# Minibinder design against a Thermus scotoductus NAD(P)-binding domain

The target is an NAD(P)-binding domain-containing protein from Thermus scotoductus.

Target sequence: MLGLIGLGRMGLSMAKRWRARSLPVVGYDPDLEAQARARKEGIRVASSLADLAGQLTSPKTFWLMVPAGAVDSVLEGLAPYLSPEDLVVDGGNSFYRESQRRGEALAQKGVGFVDVGVSGFPG

Starting binder: PDLEIRRIERDGQTRYEIVSTDPDDPFKLVAVFYSPLARDRALDILDFLFPRRGTSLAELYERLQR

The predicted pose of the binder on its target:
């Protein structure tokens, strides 16, 4: 079970692709309209970050699909739920210096950090 | 489709580009790993989330380290 945070246009599209393949994903977005849209598409959506963290198997994986300006806020909200060996994936378009800072801070807590950009999918 | 991996140094960071060699498959993944734990976990998760025929992402990474 993997957590997907950010259910805007790109995040929802990714969640729908993974659900269509029966991949075990739980989504979250603080925007109630985004939550409603994702649920209408059949996506499992947590009610809070605490609820999301409780649905994931340890070590936890949080995949972020949020605008670059929102990443720090999400990480702050996740901090109580991050444990050693957990993984955070920034799937957004973050500036490299910010990603480097975030990765270093998380590594000091034993939490993994990765920047990932994916385009195109097998047909 | 076959995948290729290359290491790129940019702005003091090591980036890994993984691309399909099949012109009919536009798959591309770019990753920066901030620890060995993050790398190992991420490669397994990415193989799970973006399944494809052929060599695993973890195997591609190991080949590049030679």
């Amino acid at each position: 079970m993997l957590g997907l945070i950010g259910l805007g246009r790109m995040g929802l599209s990714m969640a729908k692709r993974w659900r269509a393949r029966s991949l075990p994903v739980v989504g979250y977005d603080p925007d109630l309209e985004a939550q409603a849209r994702a649920r209408k598409e059949g996506i499992r959506v947590a009610s809070s970050l605490a609820d999301l963290a409780g649905q994931l198997t340890s070590p936890k994986t949080f995949w972020l699909m949020v605008p670059a300006g929102a990443v720090d806020s999400v990480l702050e909200g996740l901090a109580p739920y991050l444990s050693p060996e957990d993984l955070v994936v920034d799937g957004g378009n973050s500036f490299y210096r910010e990603s480097q800072r975030r990765g270093e801070a998380l590594a000091q807590k034993g939490v993994g950090f990765v920047d990932v950009g994916v385009s195109g999918f097998p047909g | 489709p076959d995948l290729e991996i290359r290491r790129i140094e940019r702005d003091g960071q090591t980036r890994y580009e993984i691309v399909s060699t099949d012109p009919d498959d536009p798959f591309k993944l770019v990753a920066v790993f901030y620890s060995p734990l993050a790398r190992d976990r991420a490669l397994d998760i990415l193989d799970f989330l973006f399944p494809r025929r052929g060599t695993s992402l973890a195997e591609l990474y190991e080949r590049l380290q030679r």

Every structure and every change in binding described here comes from calculation, not experiment.

## Round 1

The binder mutations R15L+Y34L+L49I+F50L reduce predicted binding, so the starting design remains the parent sequence. The binder's Tyr34, in a loop, lies against target Ser99, Gln100 and Phe113 and hydrogen bonds to target Asp115. Leucine has no hydroxyl and keeps only the Ser99 and Phe113 contacts. Binder position 49 trades target Leu2 for Leu23, position 50 loses target Val118 and Phe121, and position 15 stays clear of the interface. The lost aromatic contacts may matter, but no mutation is isolated.

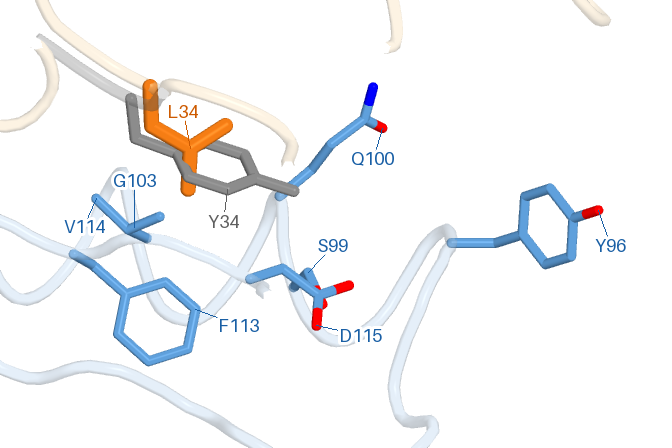
Y34L near target Ser99, Gln100, Phe113 and Asp115, with the old side chain gray, the new one orange and target residues blue. The close-ups each come from a single predicted structure, whose polar contacts are dashed; only those that persist from model to model count as bonds in the text.

## Round 2

Q13Y+R41K+I45L+F50Q scores below the parent sequence and is dropped. Arg41, on the binder's helix, hydrogen bonds to target Thr61 and the backbone of Pro59, Lys60 and Glu85. Lysine, with a single amino group, misses Glu85. The binder's Gln50 gives up the phenylalanine's hydrophobic contacts, while its Tyr13 and Leu45 meet target Tyr96 and Trp63, respectively. The whole binder also shifts, obscuring the individual effects.

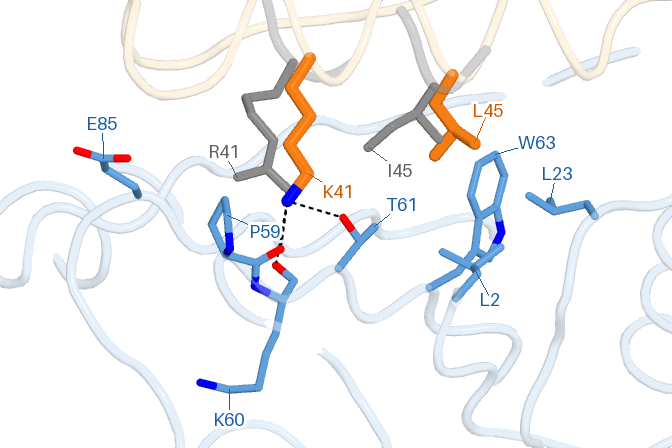
R41K and I45L with target Pro59, Lys60, Thr61, Trp63 and Glu85.

## Round 3

With I45L alone, predicted affinity rises, and this variant becomes the parent sequence. Isoleucine at this helix position touches target Thr61, and leucine reaches Trp63 as well. Branching farther from the backbone probably fits the tryptophan better, and leucine generally suits helices.

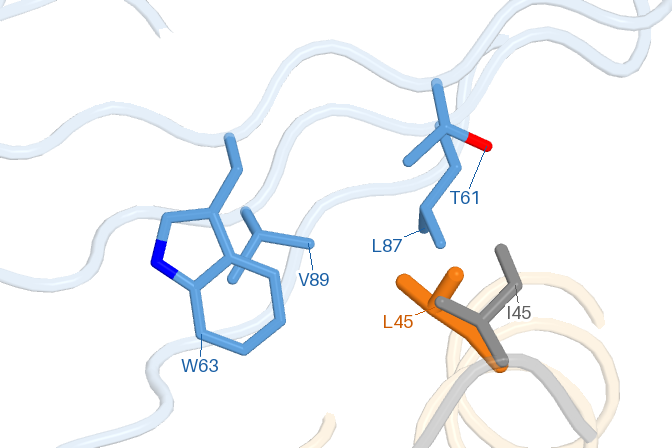
I45L beside target Thr61 and Trp63.

## Round 4

F27V+L37M+R39H+A42V is strongly disfavored by the calculation and is discarded. The binder's Val27 reaches target Phe121, Met37 moves from target Glu85 to Gly110, Val111 and Gly112, and His39 makes no lasting contact. Binder Val42 adds target Leu87 to its Val114 contact. Meanwhile, binder residues 32, 34 and 38 lose contacts along target residues 112–115. Extra bulk at 42 could be lifting the binder there, though it is not tested alone.

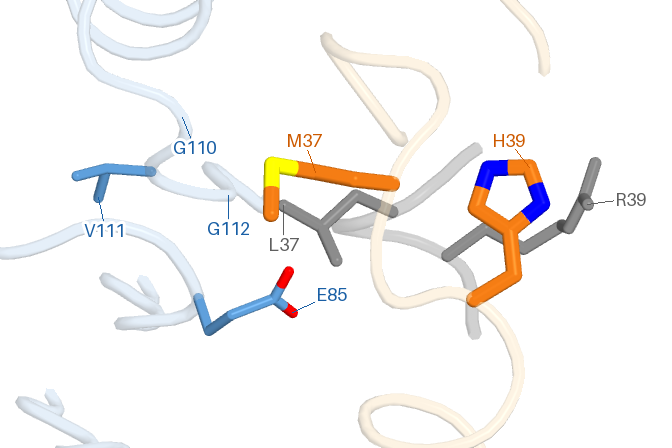
L37M and R39H with target Glu85, Gly110, Val111 and Gly112.

## Round 5

Q13F+D25Y+V32N+L37R leaves predicted binding essentially unchanged, and the parent sequence stays. The binder's Asn32 adds a hydrogen bond to target Asp115, Arg37 forms a salt bridge with target Glu85, and Phe13 keeps the contact with target Tyr96. However, replacing the binder's Asp25 removes its salt bridges to target Arg17 and Arg21. Gains and losses may cancel.

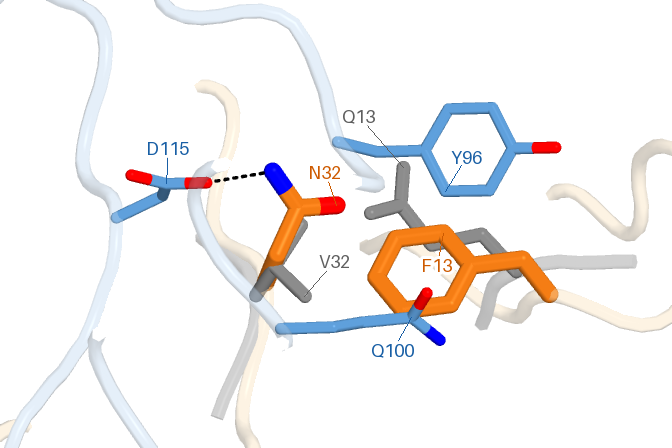
V32N and Q13F near target Tyr96, Gln100 and Asp115.

## Round 6

Predicted affinity falls with F27L+K28E, which is not kept. Both positions lie on the binder strand that pairs with the target's. Leu27, like the phenylalanine before it, only grazes the target, and Glu28 preserves the backbone hydrogen bond to target Ser119. The binder's Leu29 loses target Val116, but the contacts otherwise explain little.

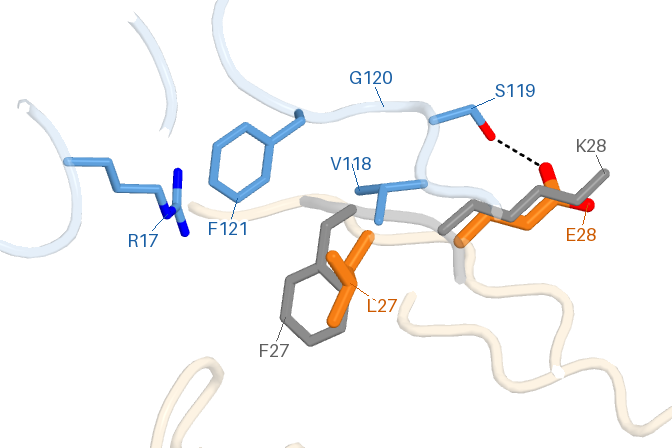
F27L and K28E beside target Val118, Ser119, Gly120 and Phe121.

## Round 7

D25E+K28R+R39W+R41P scores far below the parent sequence and is set aside. No reliable binding arrangement emerges, so the new contacts are unknown. The changes at binder positions 25 and 28 conserve charge, and position 39 had no stable contact. Pro41 is the likeliest cause, since it cannot make arginine's hydrogen bonds and may distort the helix.

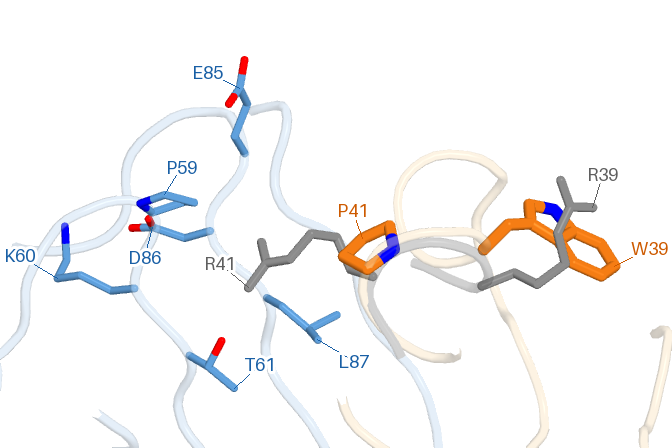
R41P and R39W with target Pro59, Lys60, Thr61, Glu85 and Leu87.

## Round 8

R41I on its own reduces predicted binding and is dropped. Isoleucine keeps the contact with target Leu87 but cannot hydrogen bond to Thr61 or the Glu85 backbone. The binder's Tyr34 and Ala38 also lose contacts with target Phe113. This suggests that the arginine's polar tip helps seat the neighboring interface.

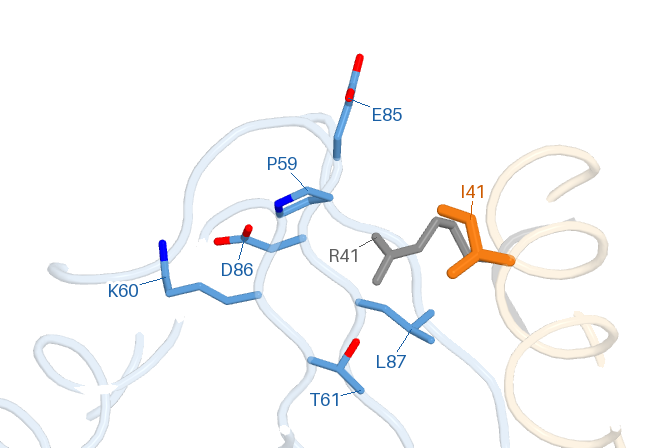
R41I among target Pro59, Thr61, Glu85 and Leu87.

## Round 9

The calculation favors F27L+V32H, giving a new parent sequence. The binder's Leu27 now rests against target Phe121. His32 keeps the backbone bond to target Asp115, although valine's side-chain contact goes, as do the contacts of binder Tyr34 with target Val114 and Asp115. The binder's helix gains hydrogen bonds from Arg41 to target Lys60 and from Leu45 to target Trp18, and its Leu49 reaches target Met14. F27L was also present in round 6, so its effect may depend on its partner.

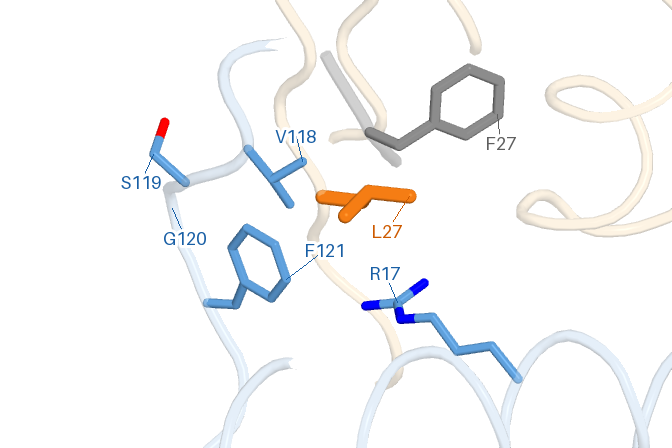
F27L near target Val118, Gly120 and Phe121.

## Round 10

D25K is disfavored by the calculation, and the parent sequence is retained. Asp25, in a binder loop, forms salt bridges with target Arg17 and Arg21. Lysine brings a like charge toward these arginines and finds no stable partner. The binder's Leu45 and Leu49 also lose contacts with that target helix, suggesting that the acid helps hold this end in place.

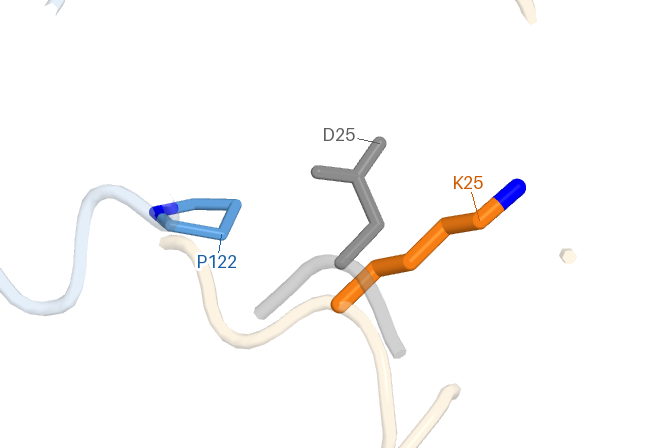
D25K and target Pro122, with the old binder superimposed on the new pose.

## Round 11

Predicted affinity falls sharply with Y34L+A38L+F48L+L49K, which is discarded. The calculation cannot place this binder with confidence. The mutations remove the Tyr34 ring, enlarge the alanine facing target Gly112, shrink the side chain beside target Arg21 and Leu23, and put a positive charge near target Met14, Arg17 and Trp18. Any of these could contribute.

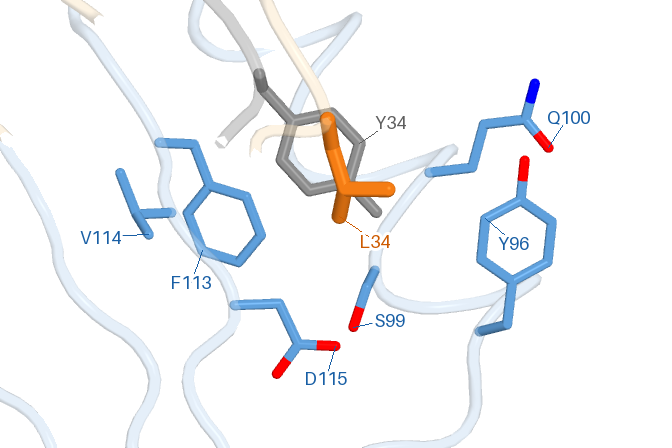
Y34L with target Ser99, Gln100 and Phe113.

## Round 12

L29M+Y34Q greatly reduces predicted binding and is not carried forward. The binder's Met29 keeps target Val116 and Val118 and adds Trp63. Its Gln34 retains the backbone bond to target Phe113, touches Gly103 and hydrogen bonds to Asp115, but leaves Ser99 and Gln100. New polar contacts may be a poor substitute for the tyrosine's broad ring.

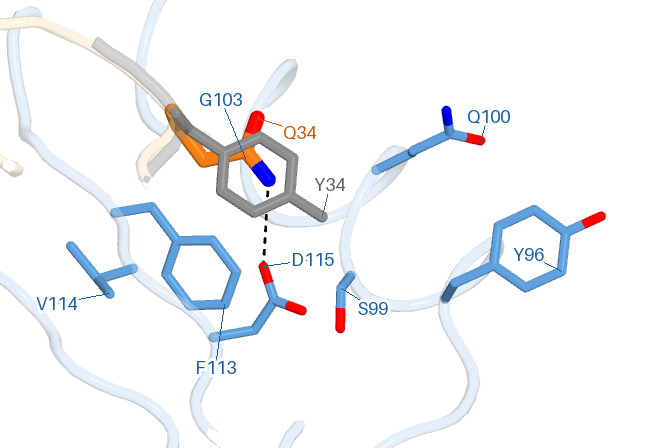
Y34Q among target Ser99, Gln100, Gly103, Phe113 and Asp115.

## Round 13

Q13L+L29Y+H32Y+A42Y scores far below the parent sequence, which stays. The tyrosines preserve the old contacts along the target strand, with binder Tyr42 adding target Val116, and binder Leu13 settles against target Tyr96 and Gln100. Yet the binder's Leu45, Leu46 and Leu49 lose target Trp18, Trp63 and Met14, respectively. The bulky rings may wedge the helix away.

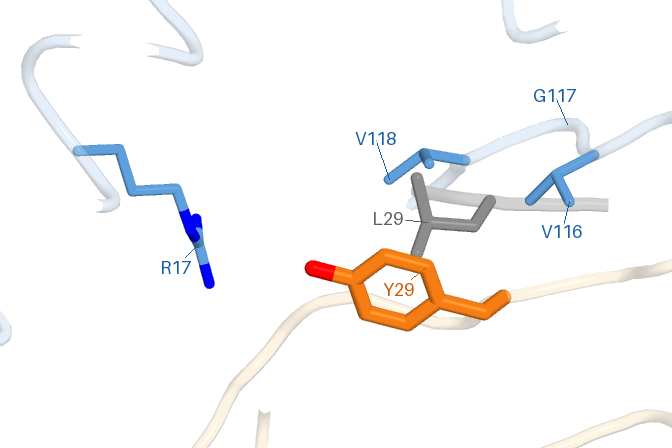
L29Y beside target Val116, Gly117 and Val118.

## Round 14

The calculation strongly disfavors P26T+A38Y+L45R+F50H, and it is dropped. With no dependable model of the complex, only the old contacts offer clues. Binder Pro26 was marginal, and Phe50 bonded to target Arg21 through its backbone. More plausible causes are crowding by binder Tyr38 at target Gly112 and the charge of binder Arg45 beside target Trp63.

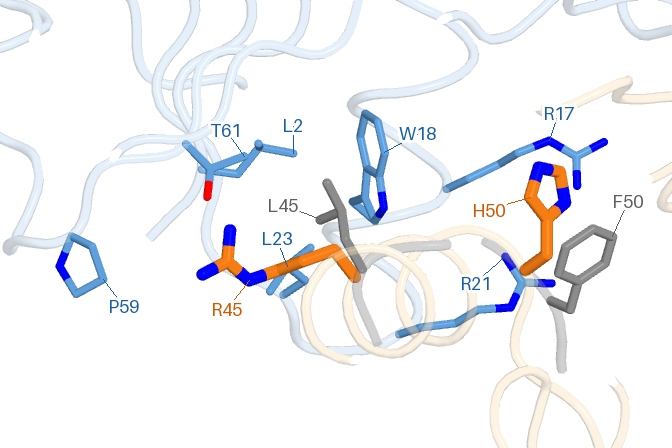
L45R and F50H, with the variant superimposed on the earlier pose, near target Trp18, Arg21 and Thr61.

## Round 15

With R41F+F48E, predicted affinity drops steeply, so the parent sequence is kept. The binder's Phe41 only brushes target Glu85 and Leu87, and all the arginine's hydrogen bonds disappear. Binder Glu48 keeps target Leu23 but loses Arg21, forming no salt bridge despite the opposite charge. The result fits round 8, although both mutations may contribute.

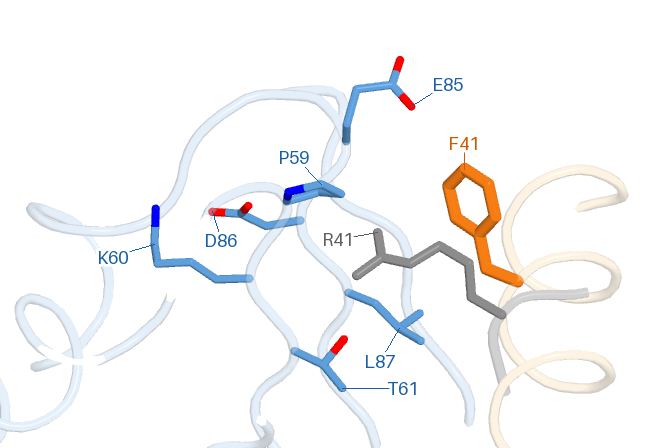
R41F with target Pro59, Lys60, Thr61, Glu85 and Leu87.

## Round 16

The single mutation H32W greatly reduces predicted binding and is discarded. Tryptophan keeps the backbone bond to target Asp115 and adds a contact with Tyr96. However, the binder loses the bond from Tyr34 to the target's Phe113 backbone, the contact of Ala38 with target Gly112, and the salt bridge from Asp25 to target Arg17. The large ring probably disturbs how the binder sits.

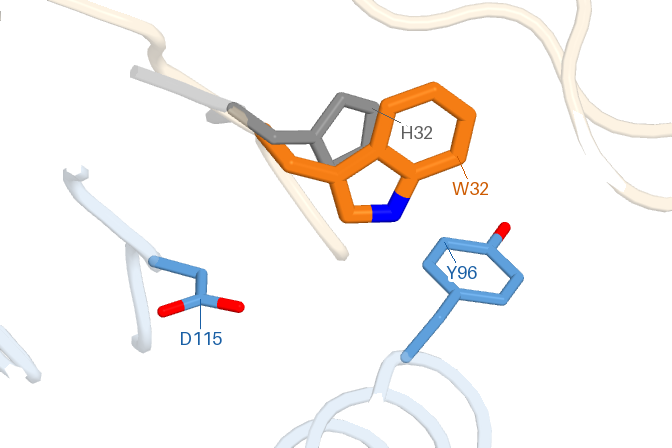
H32W beside target Tyr96 and Asp115.

## Round 17

R15K+L27H+K28Q+L46F scores well below the parent sequence, a large loss, and is not kept. The binder's Lys15, His27 and Phe46 gain contacts with target Tyr96, Val118 and Val116, respectively, and Gln28 keeps the bond to target Ser119. But binder Leu29 loses target Val118, Phe33 loses Val114, and Tyr34 loses its backbone bond to Phe113. The additions seem to come at the expense of the strand pairing.

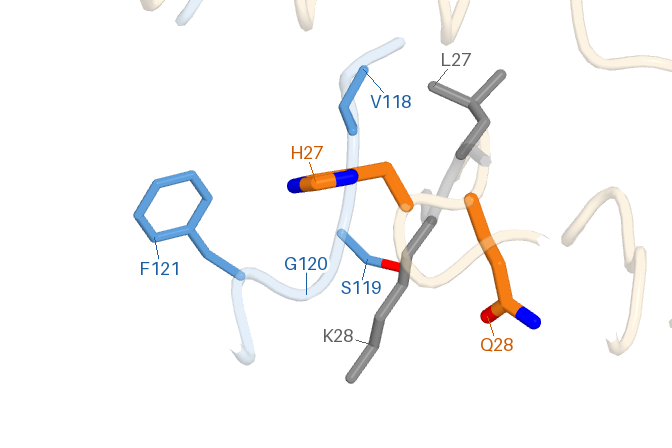
L27H and K28Q near target Val118, Ser119 and Phe121, with the old binder superimposed on the new pose.

## Round 18

Predicted binding is improved by K28E+L29M+L46M+F48P, which becomes the parent sequence. The binder's Met29 adds target Trp63 and its Met46 adds target Val116, so both flexible side chains share one hydrophobic patch. Binder Pro48 trades target Leu23 for Trp18 and forms a backbone hydrogen bond to Arg21, while Glu28 still pairs with target Ser119. No mutation can be credited alone, but the tolerance of Met29 here points toward Y34Q as the problem in round 12.

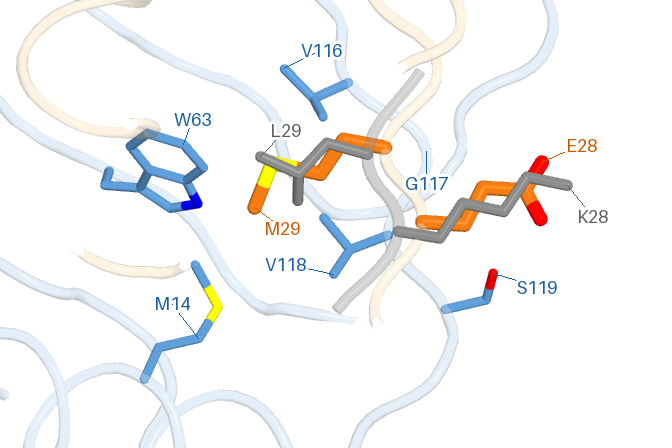
L29M and K28E with target Trp63, Val116, Val118 and Ser119.

## Round 19

E28P+Y34I+A38S+F50L is heavily disfavored by the calculation and is dropped. The binder's Ile34 still touches target Ser99, Gln100 and Phe113, but loses Gly103 and the tyrosine's hydrogen bonds. Binder Ser38 moves from target Gly112 to Leu87, while Pro28 and Leu50 keep their backbone bonds. Losing Tyr34 is again a likely cause, though proline may also strain the strand.

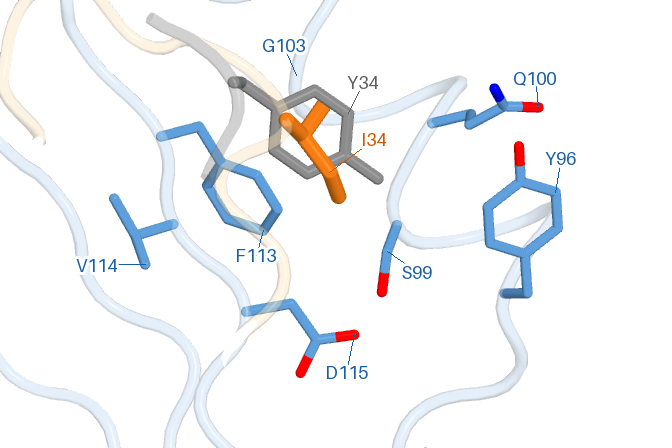
Y34I among target Ser99, Gln100, Gly103 and Phe113.

## Final design

The best design is the round 18 variant, which carries F27L+K28E+L29M+V32H+I45L+L46M+F48P. It scores far above the starting binder, and its interface is predicted with confidence.

Final sequence: PDLEIRRIERDGQTRYEIVSTDPDDPLEMVAHFYSPLARDRALDLMDPLFPRRGTSLAELYERLQR

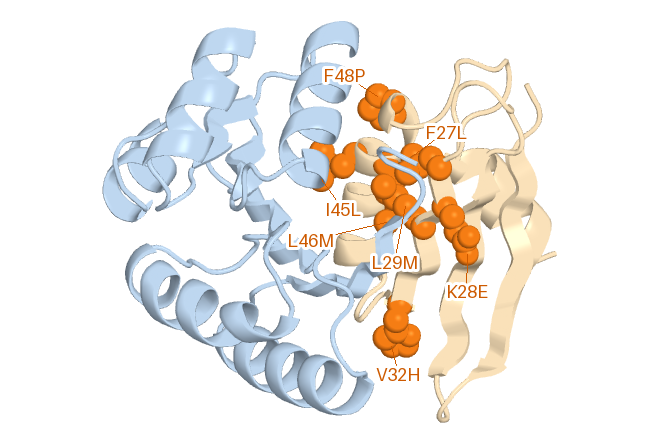
The final complex, with the target pale blue, the binder pale orange and side chains that differ from the start as orange spheres.

## What the target wants

The predictions favor a binder strand whose residues 28, 30, 32 and 34 pair through the backbone with target Ser119, Gly117, Asp115 and Phe113. Histidine suits binder position 32, whereas tryptophan is strongly disfavored. Every variant lacking the binder's Tyr34 scores lower, although that position is never changed alone.

Beside the strand, the target's hydrophobic surface around Trp18, Trp63, Val116 and Val118 is best served by leucine at binder positions 45 and 49 and methionine at 29 and 46. Leu27 and Pro48 are part of the best combination, and alanine remains the safest choice at 38 and 42.

Single mutations support two charged binder residues: Arg41, which hydrogen bonds to target Thr61 and nearby backbone, and Asp25, which faces target Arg17. The predictions argue against a hydrophobic residue at 41 or a positive one at 25 and, less directly, against charges at 45 and 49. They also discourage bulky substitutions that gain a local contact while loosening the strand pairing or the helix.